# Refitting an antibody to a Roadblock/LAMTOR2 domain

The surface this antibody covers on its target, a bacterial Roadblock/LAMTOR2 domain-containing protein, is mostly helical. A stretch near the end of the target chain mixes hydrophobic and charged side chains, flanked by a polar patch on an earlier helix and by largely nonpolar strand residues. Every structure and every effect on binding described here is predicted by computation, not measured.

Target sequence: MVTRESELLRILGALAQEFPQLEWVALVDDDGLMIACHPASPPVSQDRIAGMTAAQVLTSRRLAEEMEAGKLRYVTVMGSAAQILIVALDRRHFLTLGMAPQVQSQGAFGPLSRWVPELLRTLRMRFSAT

Starting antibody Fv: VH: QVQLQESGPGLVKPSETLSLTCTVSGFSPSDSVVHWVRQAPGKGLEWLGVIIIGGLINYNTPFTSRLTISVDTSKNQFSLKLSSVTAADTAVYYCARTYERPIAHWGQGTLVTVSS VL: EIVLTQSPDFQSVTPKEKVTITCRASQSARKWVHWYQQKPDQSPKLLIKHGTTLVSGIPSRFSGSGSGTDFTLTINSLEAEDAATYYCQQNFGSIVTFGQGTKLEIK

Computed backbone of the complex, before any changes:
């Protein structure tokens, strides 16, 4: 049986397969809840990914507003052991990607361009089913 | 139904900035992946860049210093600016949308001629 | 950057003949190569996606094969309306590229 969750997981798996340097990828909501995560057991716990992603987006939106930078597009966090790219898909949904610091995150743009529109359609399908 | 429509000046002087607008309908700009592609007269297709949902932008390597792609979601418009143009930038310019996975929906194209 | 090289650049063909156009990628594009038809003064039209999948509404005389580095577009029984320029395109890499094009003319 095809569910929204199984379809979201399939899409995240495709992103990871097409960009193997991606260590993990997750879809998170603005309440800090994990919607889908690939792999199922990422190197940093799902709860930590979800909570910290949501907190980072909310803080970054406030910063962009206060500094008159306009609407938040994305957040990049470069650490000595990892880098994280967080993309605000809409007001309530965030895609967060983890990879090694030396990885050129531009390598994710091919897979993102192919799959993110379907990811959004899948997130919204049950709301729009009439 | 999905539509993309390019517009802009037909003629631009050398060294100036070429500015184009792509007005879209039938899909939300904030949910989309939109590319710019050009074609010099009698030549092949040349990819310029892409804007991915929310503002991830990638440019083809030769254009990274001259090209700016943007979106105004409130106006359903994508924009392209190409600075310091020469006659080599004379082309038909297309905006095009990724659908399902390939680039599938194309505007009709607009010819821009760079001439003094 | 993945460079796509098409062959031939130009071909003059008789109606009802089989036409084969090849596209070679400089490195693997996996299945992410697509074929477009462009008639004079028109926008490109998607024919084949993902190397092999015929797009809805495209005549069944068109087919695609290949994956990785070698891709082929085939027109099994050419019709006069198929006179056009054909492009392969890859979107596996973050830089999208097109082949240089193959122009088909009717004898």
């Amino acid at each position: 049986m095809v569910t929204r969750e199984s379809e979201l997981l399939r899409i995240l798996g495709a992103l990871a397969q097409e960009f193997p340097q991606l260590e993990w990828v997750a879809l998170v909501d603005d309440d800090g809840l994990m919607i889908a995560c690939h792999p199922a057991s990422p190197p940093v716990s799902q709860d930590r990914i979800a909570g910290m992603t949501a907190a980072q987006v909310l803080t970054s939106r406030r910063l962009a507003e206060e500094m008159e930078a306009g609407k938040l597009r994305y957040v990049t966090v470069m650490g000595s052991a990892a880098q994280i790219l967080i993309v605000a898909l809409d007001r309530r949904h965030f895609l967060t990607l983890g990879m090694a610091p030396q990885v050129q995150s531009q390598g994710a743009f091919g897979p993102l361009s192919r799959w993110v529109p379907e990811l959004l359609r899948t997130l919204r399908m049950r709301f729009s089913a009439t | 139904q999905v539509q993309l429509q390019e517009s802009g000046p037909g003629l631009v002087k050398p060294s100036e900035t070429l500015s184009l607008t792509c007005t879209v309908s039938g899909f939300s700009p904030s949910d989309s992946v939109v590319h710019w592609v050009r074609q010099a007269p009698g030549k092949g297709l040349e990819w310029l860049g892409v804007i991915i949902i929310g503002g991830l932008i990638n440019y083809n390597t030769p254009f990274t210093s001259r090209l700016t792609i943007s979106v105004d979601t409130s106006k359903n418009q994508f924009s392209l600016k190409l600075s310091s143009v020469t006659a080599a930038d004379t082309a038909v310019y297309y905006c095009a949308r990724t659908y399902e996975r390939p680039i599938a929906h194309w505007g009709q194209g607009t010819l821009v001629t760079v001439s003094s | 950057e993945i460079v796509l090289t098409q062959s031939p650049d130009f071909q003059s063909v008789t109606p009802k003949e089989k036409v084969t156009i090849t596209c070679r990628a400089s490195q693997s594009a996996r299945k992410w190569v697509h074929w477009y038809q462009q008639k004079p003064d028109q926008s490109p039209k998607l024919l084949i996606k993902h190397g092999t999948t015929l797009v809805s509404g495209i005549p069944s005389r068109f087919s695609g094969s290949g994956s990785g580095t070698d891709f082929t577009l085939t027109i099994n029984s050419l019709e006069a309306e198929d006179a056009a320029t054909y492009y392969c395109q890859q979107n596996f890499g973050s830089i999208v590229t097109f082949g240089q094009g193959t122009k088909l003319e009717i004898k």

Numbering runs sequentially along each chain. Antibody residues are marked VH or VL, and all others belong to the target. Each trial makes a substitution in the current lead, the best design so far, and is judged against it.

## Trial 1: VL position 91

The substitution is VL asparagine 91 to tryptophan, in CDR-L3. The asparagine rests against Arg114 and hydrogen-bonds to it through its backbone. The change is computed to be unfavorable. The antibody adopts a different pose, with the tryptophan against Leu33, suggesting that the original arrangement has no room for so large a ring.

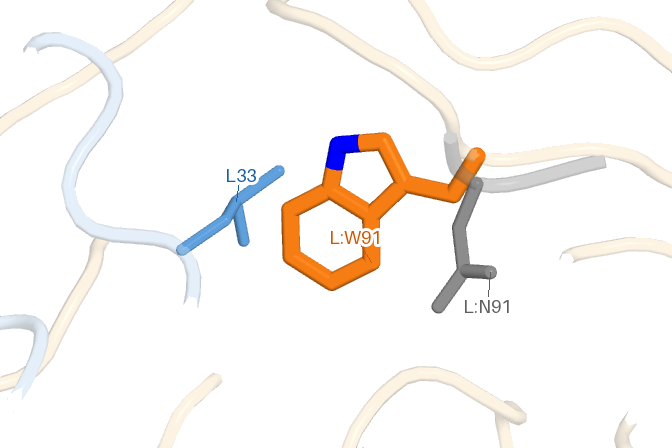
VL asparagine 91 to tryptophan, with the old binder overlaid on the new pose, the old side chain gray, the new one orange and target Leu33 blue. Only one of the repeated predictions is pictured each time, with dashes for its possible hydrogen bonds; the text counts only contacts that most of the models share.

## Trial 2: VH position 56

In CDR-H2, VH Leu56 nestles among Tyr74, Val87 and Phe109. Changing this leucine to phenylalanine is predicted to be highly damaging. The ring keeps Tyr74 and Phe109 and reaches Leu85 and Leu112, but loses Val87, while VH Asp31 leaves Leu120. Extra bulk in this hydrophobic patch probably disturbs the surrounding fit.

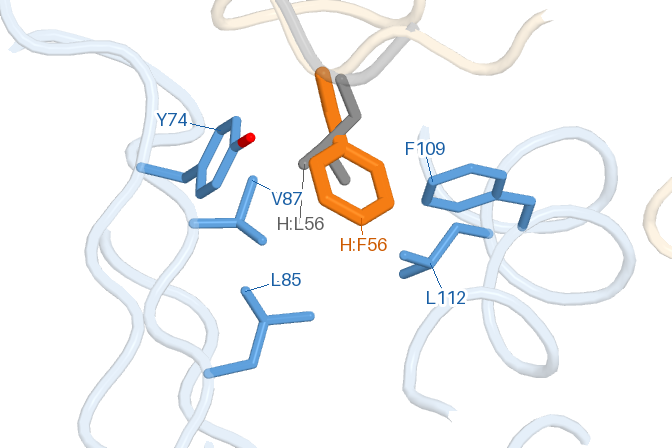
VH leucine 56 to phenylalanine, with target Tyr74, Leu85, Val87, Phe109 and Leu112.

## Trial 3: VH position 33

VH valine 33 to isoleucine enlarges a CDR-H1 residue lying against Ser113 and Pro117. The variant is expected to be a weaker binder. Isoleucine keeps those partners, VH Leu56 gains Leu85, and the VH Val71 backbone hydrogen-bonds to Arg73. However, VH Asp31 loses Leu120, VH Ile52 loses Ser113, and VL Arg30 loses its hydrogen bond to the Gln17 backbone. One added carbon seems to shift the whole interface.

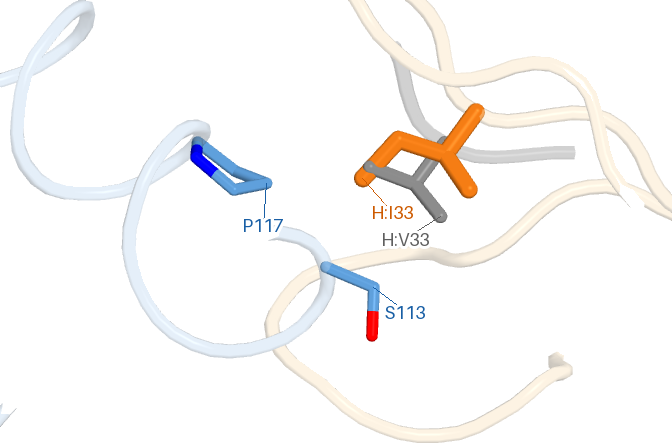
VH valine 33 to isoleucine, with target Ser113 and Pro117.

## Trial 4: VH position 57

VH isoleucine 57 to phenylalanine alters a CDR-H2 residue that only grazes Arg73 and Phe109. It is predicted to be neutral and is not kept. The ring settles against Arg73, but this apparently peripheral contact adds little.

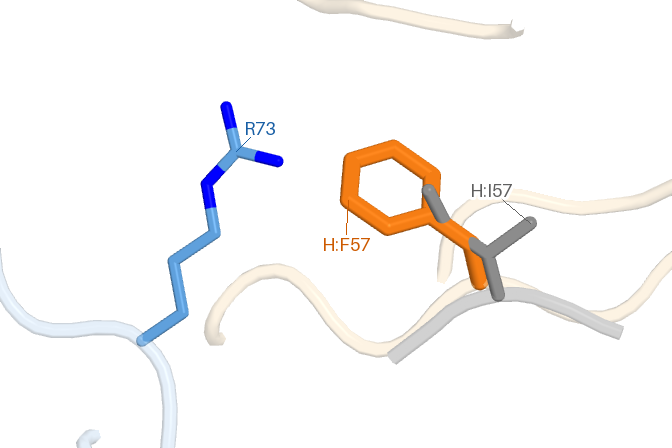
VH isoleucine 57 to phenylalanine, with target Arg73.

## Trial 5: VH position 98

VH threonine 98 to glutamine lengthens a CDR-H3 side chain in faint contact with Ser113. The result is inferior by the score. Glutamine hydrogen-bonds to the side chain and backbone of Ser113, yet packing is lost between VH Asp31 and Leu120, VH Val33 and Pro117, and VL Asn91 and Arg114. The longer residue may prop the surfaces apart.

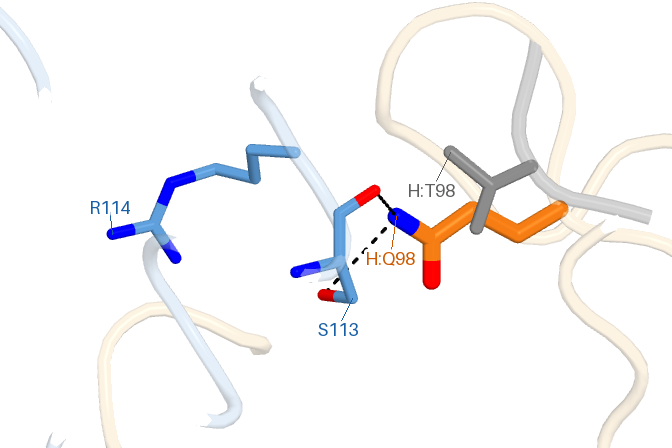
VH threonine 98 to glutamine, with target Ser113 and Arg114.

## Trial 6: VH position 31

VH aspartate 31 to isoleucine replaces a CDR-H1 residue that touches Leu120 and forms a salt bridge with Arg124. This is predicted to be strongly deleterious. No reliable pose emerges, so new contacts cannot be read. Leaving Arg124 without its negative partner is a plausible cause.

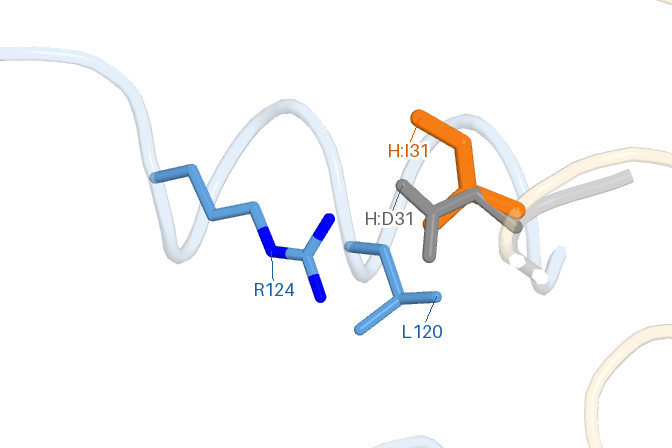
VH aspartate 31 to isoleucine, with target Leu120 and Arg124.

## Trial 7: VL position 94

In CDR-L3, VL Ser94 hydrogen-bonds to the backbone of Gln106 and Gly110. Converting this serine to aspartate is computed to be very unfavorable. The antibody can no longer be placed with confidence. A carboxylate is larger than a hydroxyl and cannot donate hydrogen bonds, so it probably suits this close approach to the backbone poorly.

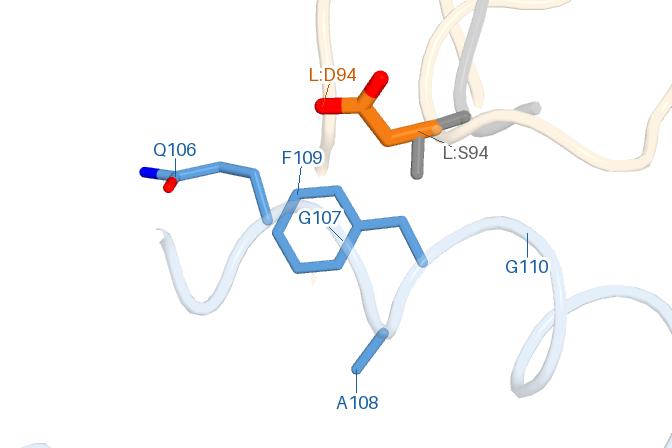
VL serine 94 to aspartate, with target residues Gln106 through Gly110.

## Trial 8: VH position 101

VH arginine 101 to serine shortens a CDR-H3 residue that lies against Arg114 and Trp115, forms a salt bridge with Glu118 and sits near the like-charged Arg10. The substitution is predicted to be tolerated, without gain, and the current lead stands. Serine merely brushes Arg114. Relief of charge repulsion may offset the lost contacts.

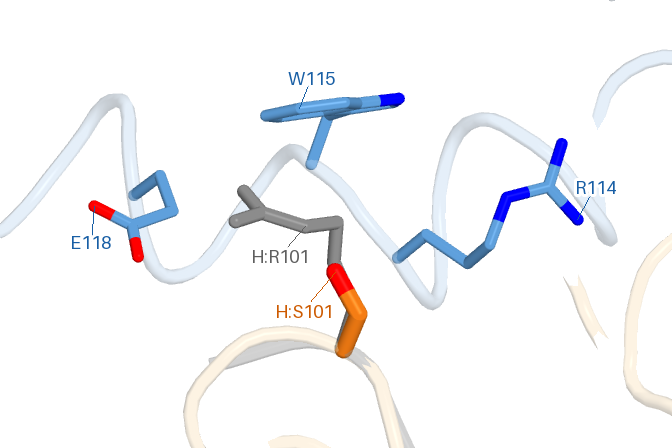
VH arginine 101 to serine, with target Arg114, Trp115 and Glu118.

## Trial 9: VL position 94

VL serine 94 to threonine adds a methyl group beside the hydroxyl that bonds to the Gln106 and Gly110 backbone. A weaker binder is expected. Threonine touches Gln106 but loses the hydrogen bonds, perhaps because its branch keeps the hydroxyl out of position.

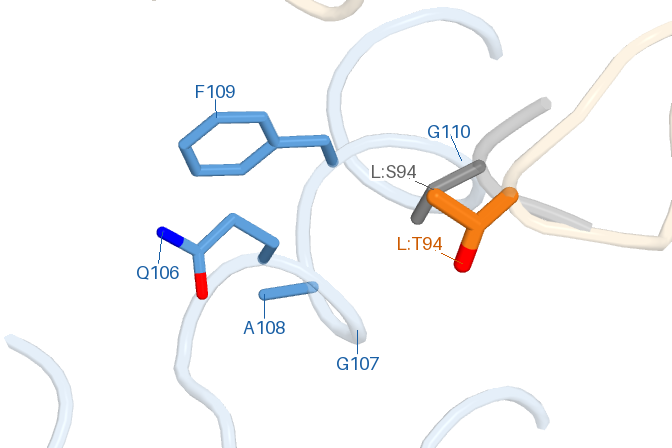
VL serine 94 to threonine, with target residues Gln106 through Gly110.

## Trial 10: VH position 30

VH serine 30 to phenylalanine puts a ring into CDR-H1, where the serine just reaches Leu89. It is predicted to be severely damaging. Without a dependable pose the cause is uncertain, though the ring may be too large for the space.

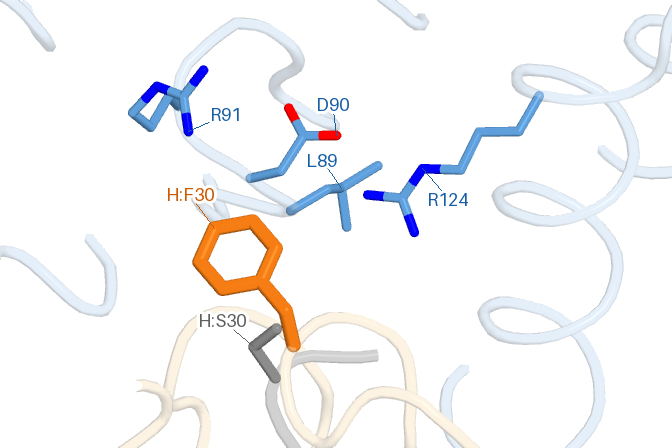
VH serine 30 to phenylalanine, with target Leu89, Asp90, Arg91 and Arg124.

## Trial 11: VL position 32

VL tryptophan 32 to tyrosine changes a CDR-L1 ring that rests on Glu18, Arg114 and Trp115. This is predicted to be advantageous, and the variant becomes the current lead. Tyrosine gives up Trp115 but stays against Glu18 and Arg114, adding a hydrogen bond to Glu18. A smaller ring with a polar tip likely suits this charged patch better.

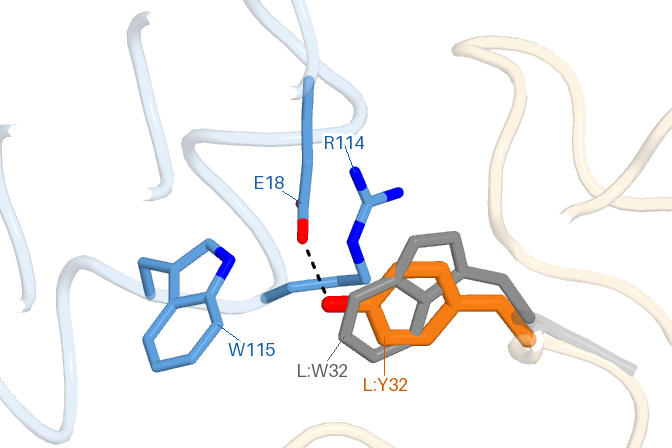
VL tryptophan 32 to tyrosine, with target Glu18, Arg114 and Trp115.

## Trial 12: VH position 30

With VL Tyr32 in place, VH serine 30 to threonine modifies the residue that skims Leu89. The two designs are about level by the score, so serine stays. Threonine only grazes Leu89 and Leu120, apparently fitting without contributing much.

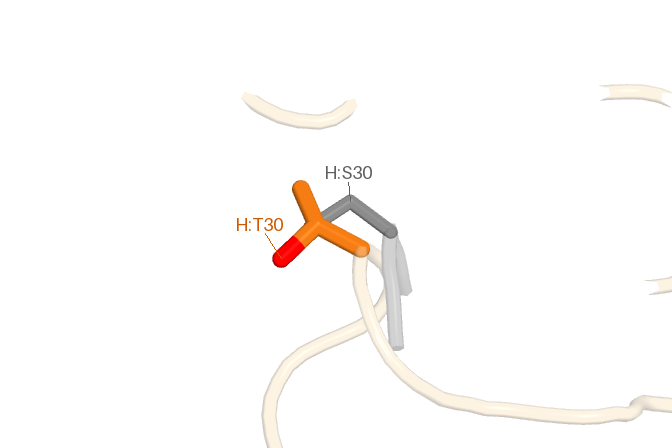
VH serine 30 to threonine, with no target residue near enough to be drawn.

## Trial 13: VH position 31

VH aspartate 31 to tryptophan replaces the current lead's salt-bridge partner for Arg124. The variant is expected to be a much weaker binder. Tryptophan lies against Asp90, Leu120 and Arg124, but broader packing does not seem to make up for the missing charge pair.

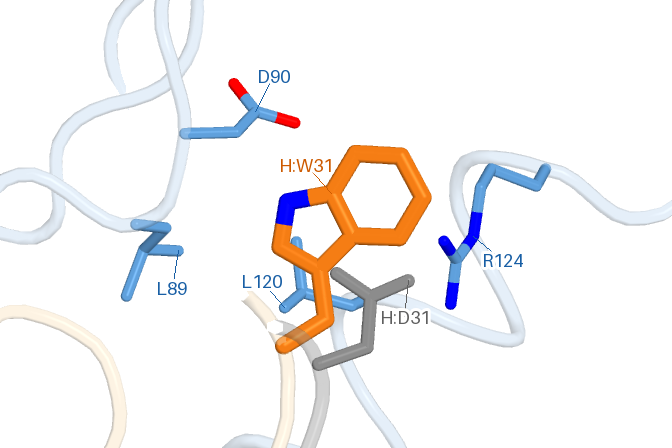
VH aspartate 31 to tryptophan, with target Leu89, Asp90, Leu120 and Arg124.

## Trial 14: VH position 55

VH glycine 55 to asparagine adds a side chain in CDR-H2, where glycine scarcely meets Arg73. The substitution is predicted to be beneficial and joins VL Tyr32 in the current lead. Asparagine rests against Arg73 and hydrogen-bonds to the backbone of Arg73 and Ala88, while VH Ile53 loses Pro117 and Leu120. An amide can both donate and accept hydrogen bonds, and its hold on the backbone probably outweighs the lost packing.

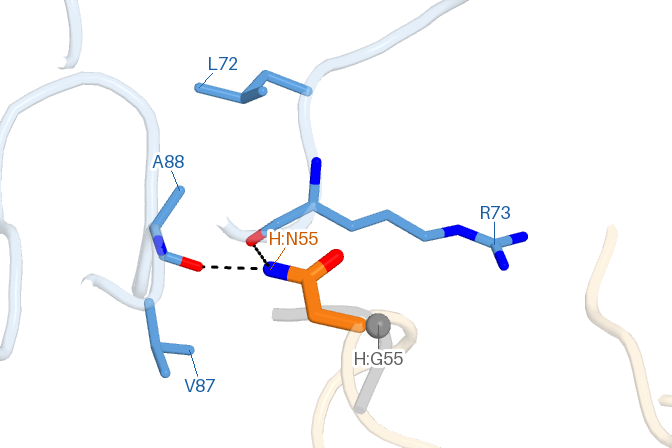
VH glycine 55 to asparagine, with target Leu72, Arg73, Val87 and Ala88.

## Trial 15: VH position 56

VH leucine 56 to phenylalanine returns, now beside VH Asn55, with the leucine still among Tyr74, Val87 and Phe109. The variant is far inferior by the score. The ring keeps all those partners and adds Leu85 and Leu112, but VH Ile52 loses Phe109 and VL Ser94 loses a hydrogen bond to the Gly107 backbone. Since Val87 is retained this time, disruption elsewhere better explains both results at this position.

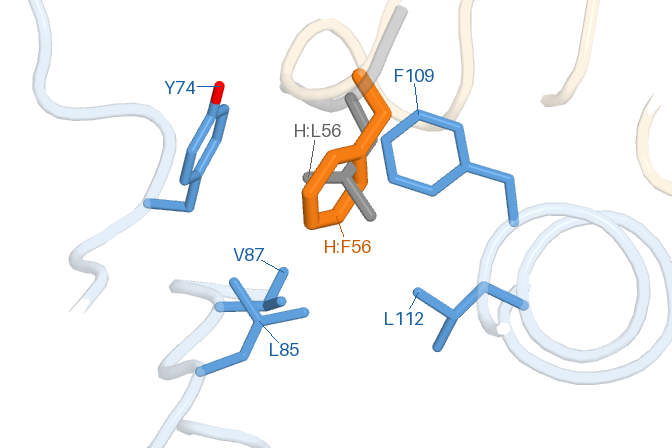
VH leucine 56 to phenylalanine, with target Tyr74, Leu85, Val87, Phe109 and Leu112.

## Trial 16: VH position 31

VH aspartate 31 to glutamate lengthens the side chain paired with Arg124. The effect is predicted to be neutral, and aspartate remains. Glutamate preserves the salt bridge and lies against Leu120 and Arg124. Set beside isoleucine and tryptophan, it suggests that charge matters here more than exact length.

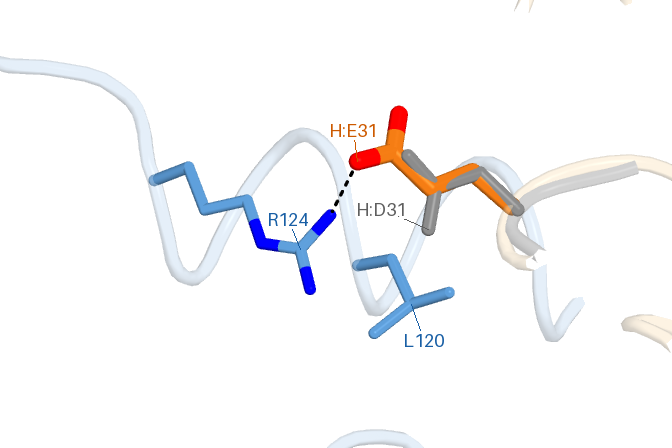
VH aspartate 31 to glutamate, with target Leu120 and Arg124.

## The final design

The best design carries VL tryptophan 32 to tyrosine and VH glycine 55 to asparagine. It is expected to be a much stronger binder than the starting antibody, and its interface is modelled with confidence.

Final sequence: VH: QVQLQESGPGLVKPSETLSLTCTVSGFSPSDSVVHWVRQAPGKGLEWLGVIIIGNLINYNTPFTSRLTISVDTSKNQFSLKLSSVTAADTAVYYCARTYERPIAHWGQGTLVTVSS VL: EIVLTQSPDFQSVTPKEKVTITCRASQSARKYVHWYQQKPDQSPKLLIKHGTTLVSGIPSRFSGSGSGTDFTLTINSLEAEDAATYYCQQNFGSIVTFGQGTKLEIK

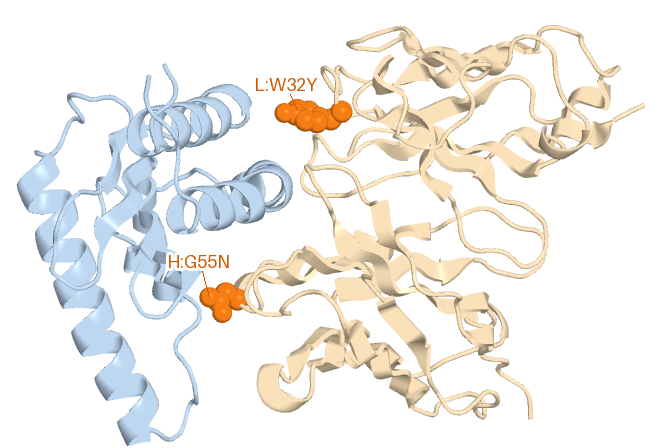
The final complex, with the target pale blue, the binder pale orange and the substituted side chains as orange spheres.

## What this target wants from a binder

The predictions favor closely fitted aliphatic packing: VH Leu56 among Tyr74, Val87 and Phe109, and VH Val33 against Ser113 and Pro117. VH Ile52 and VH Ile53 extend this surface, though neither is varied here.

Around it, they favor well-placed polar groups: an acid at VH 31 for Arg124, an amide at VH 55 for the Arg73 and Ala88 backbone, and tyrosine at VL 32 for Glu18. Serine is preferred at VL 94 against the helix backbone, and asparagine over tryptophan at VL 91 beside Arg114. VH 57 and VH 101 appear more permissive.

The predictions argue against removing the charge at VH 31, putting a large ring at VH 30, or enlarging VH 33, VH 56, VH 98, VL 91 or VL 94. Extra local contacts often cost others elsewhere, so each substitution is best judged across the whole modelled interface.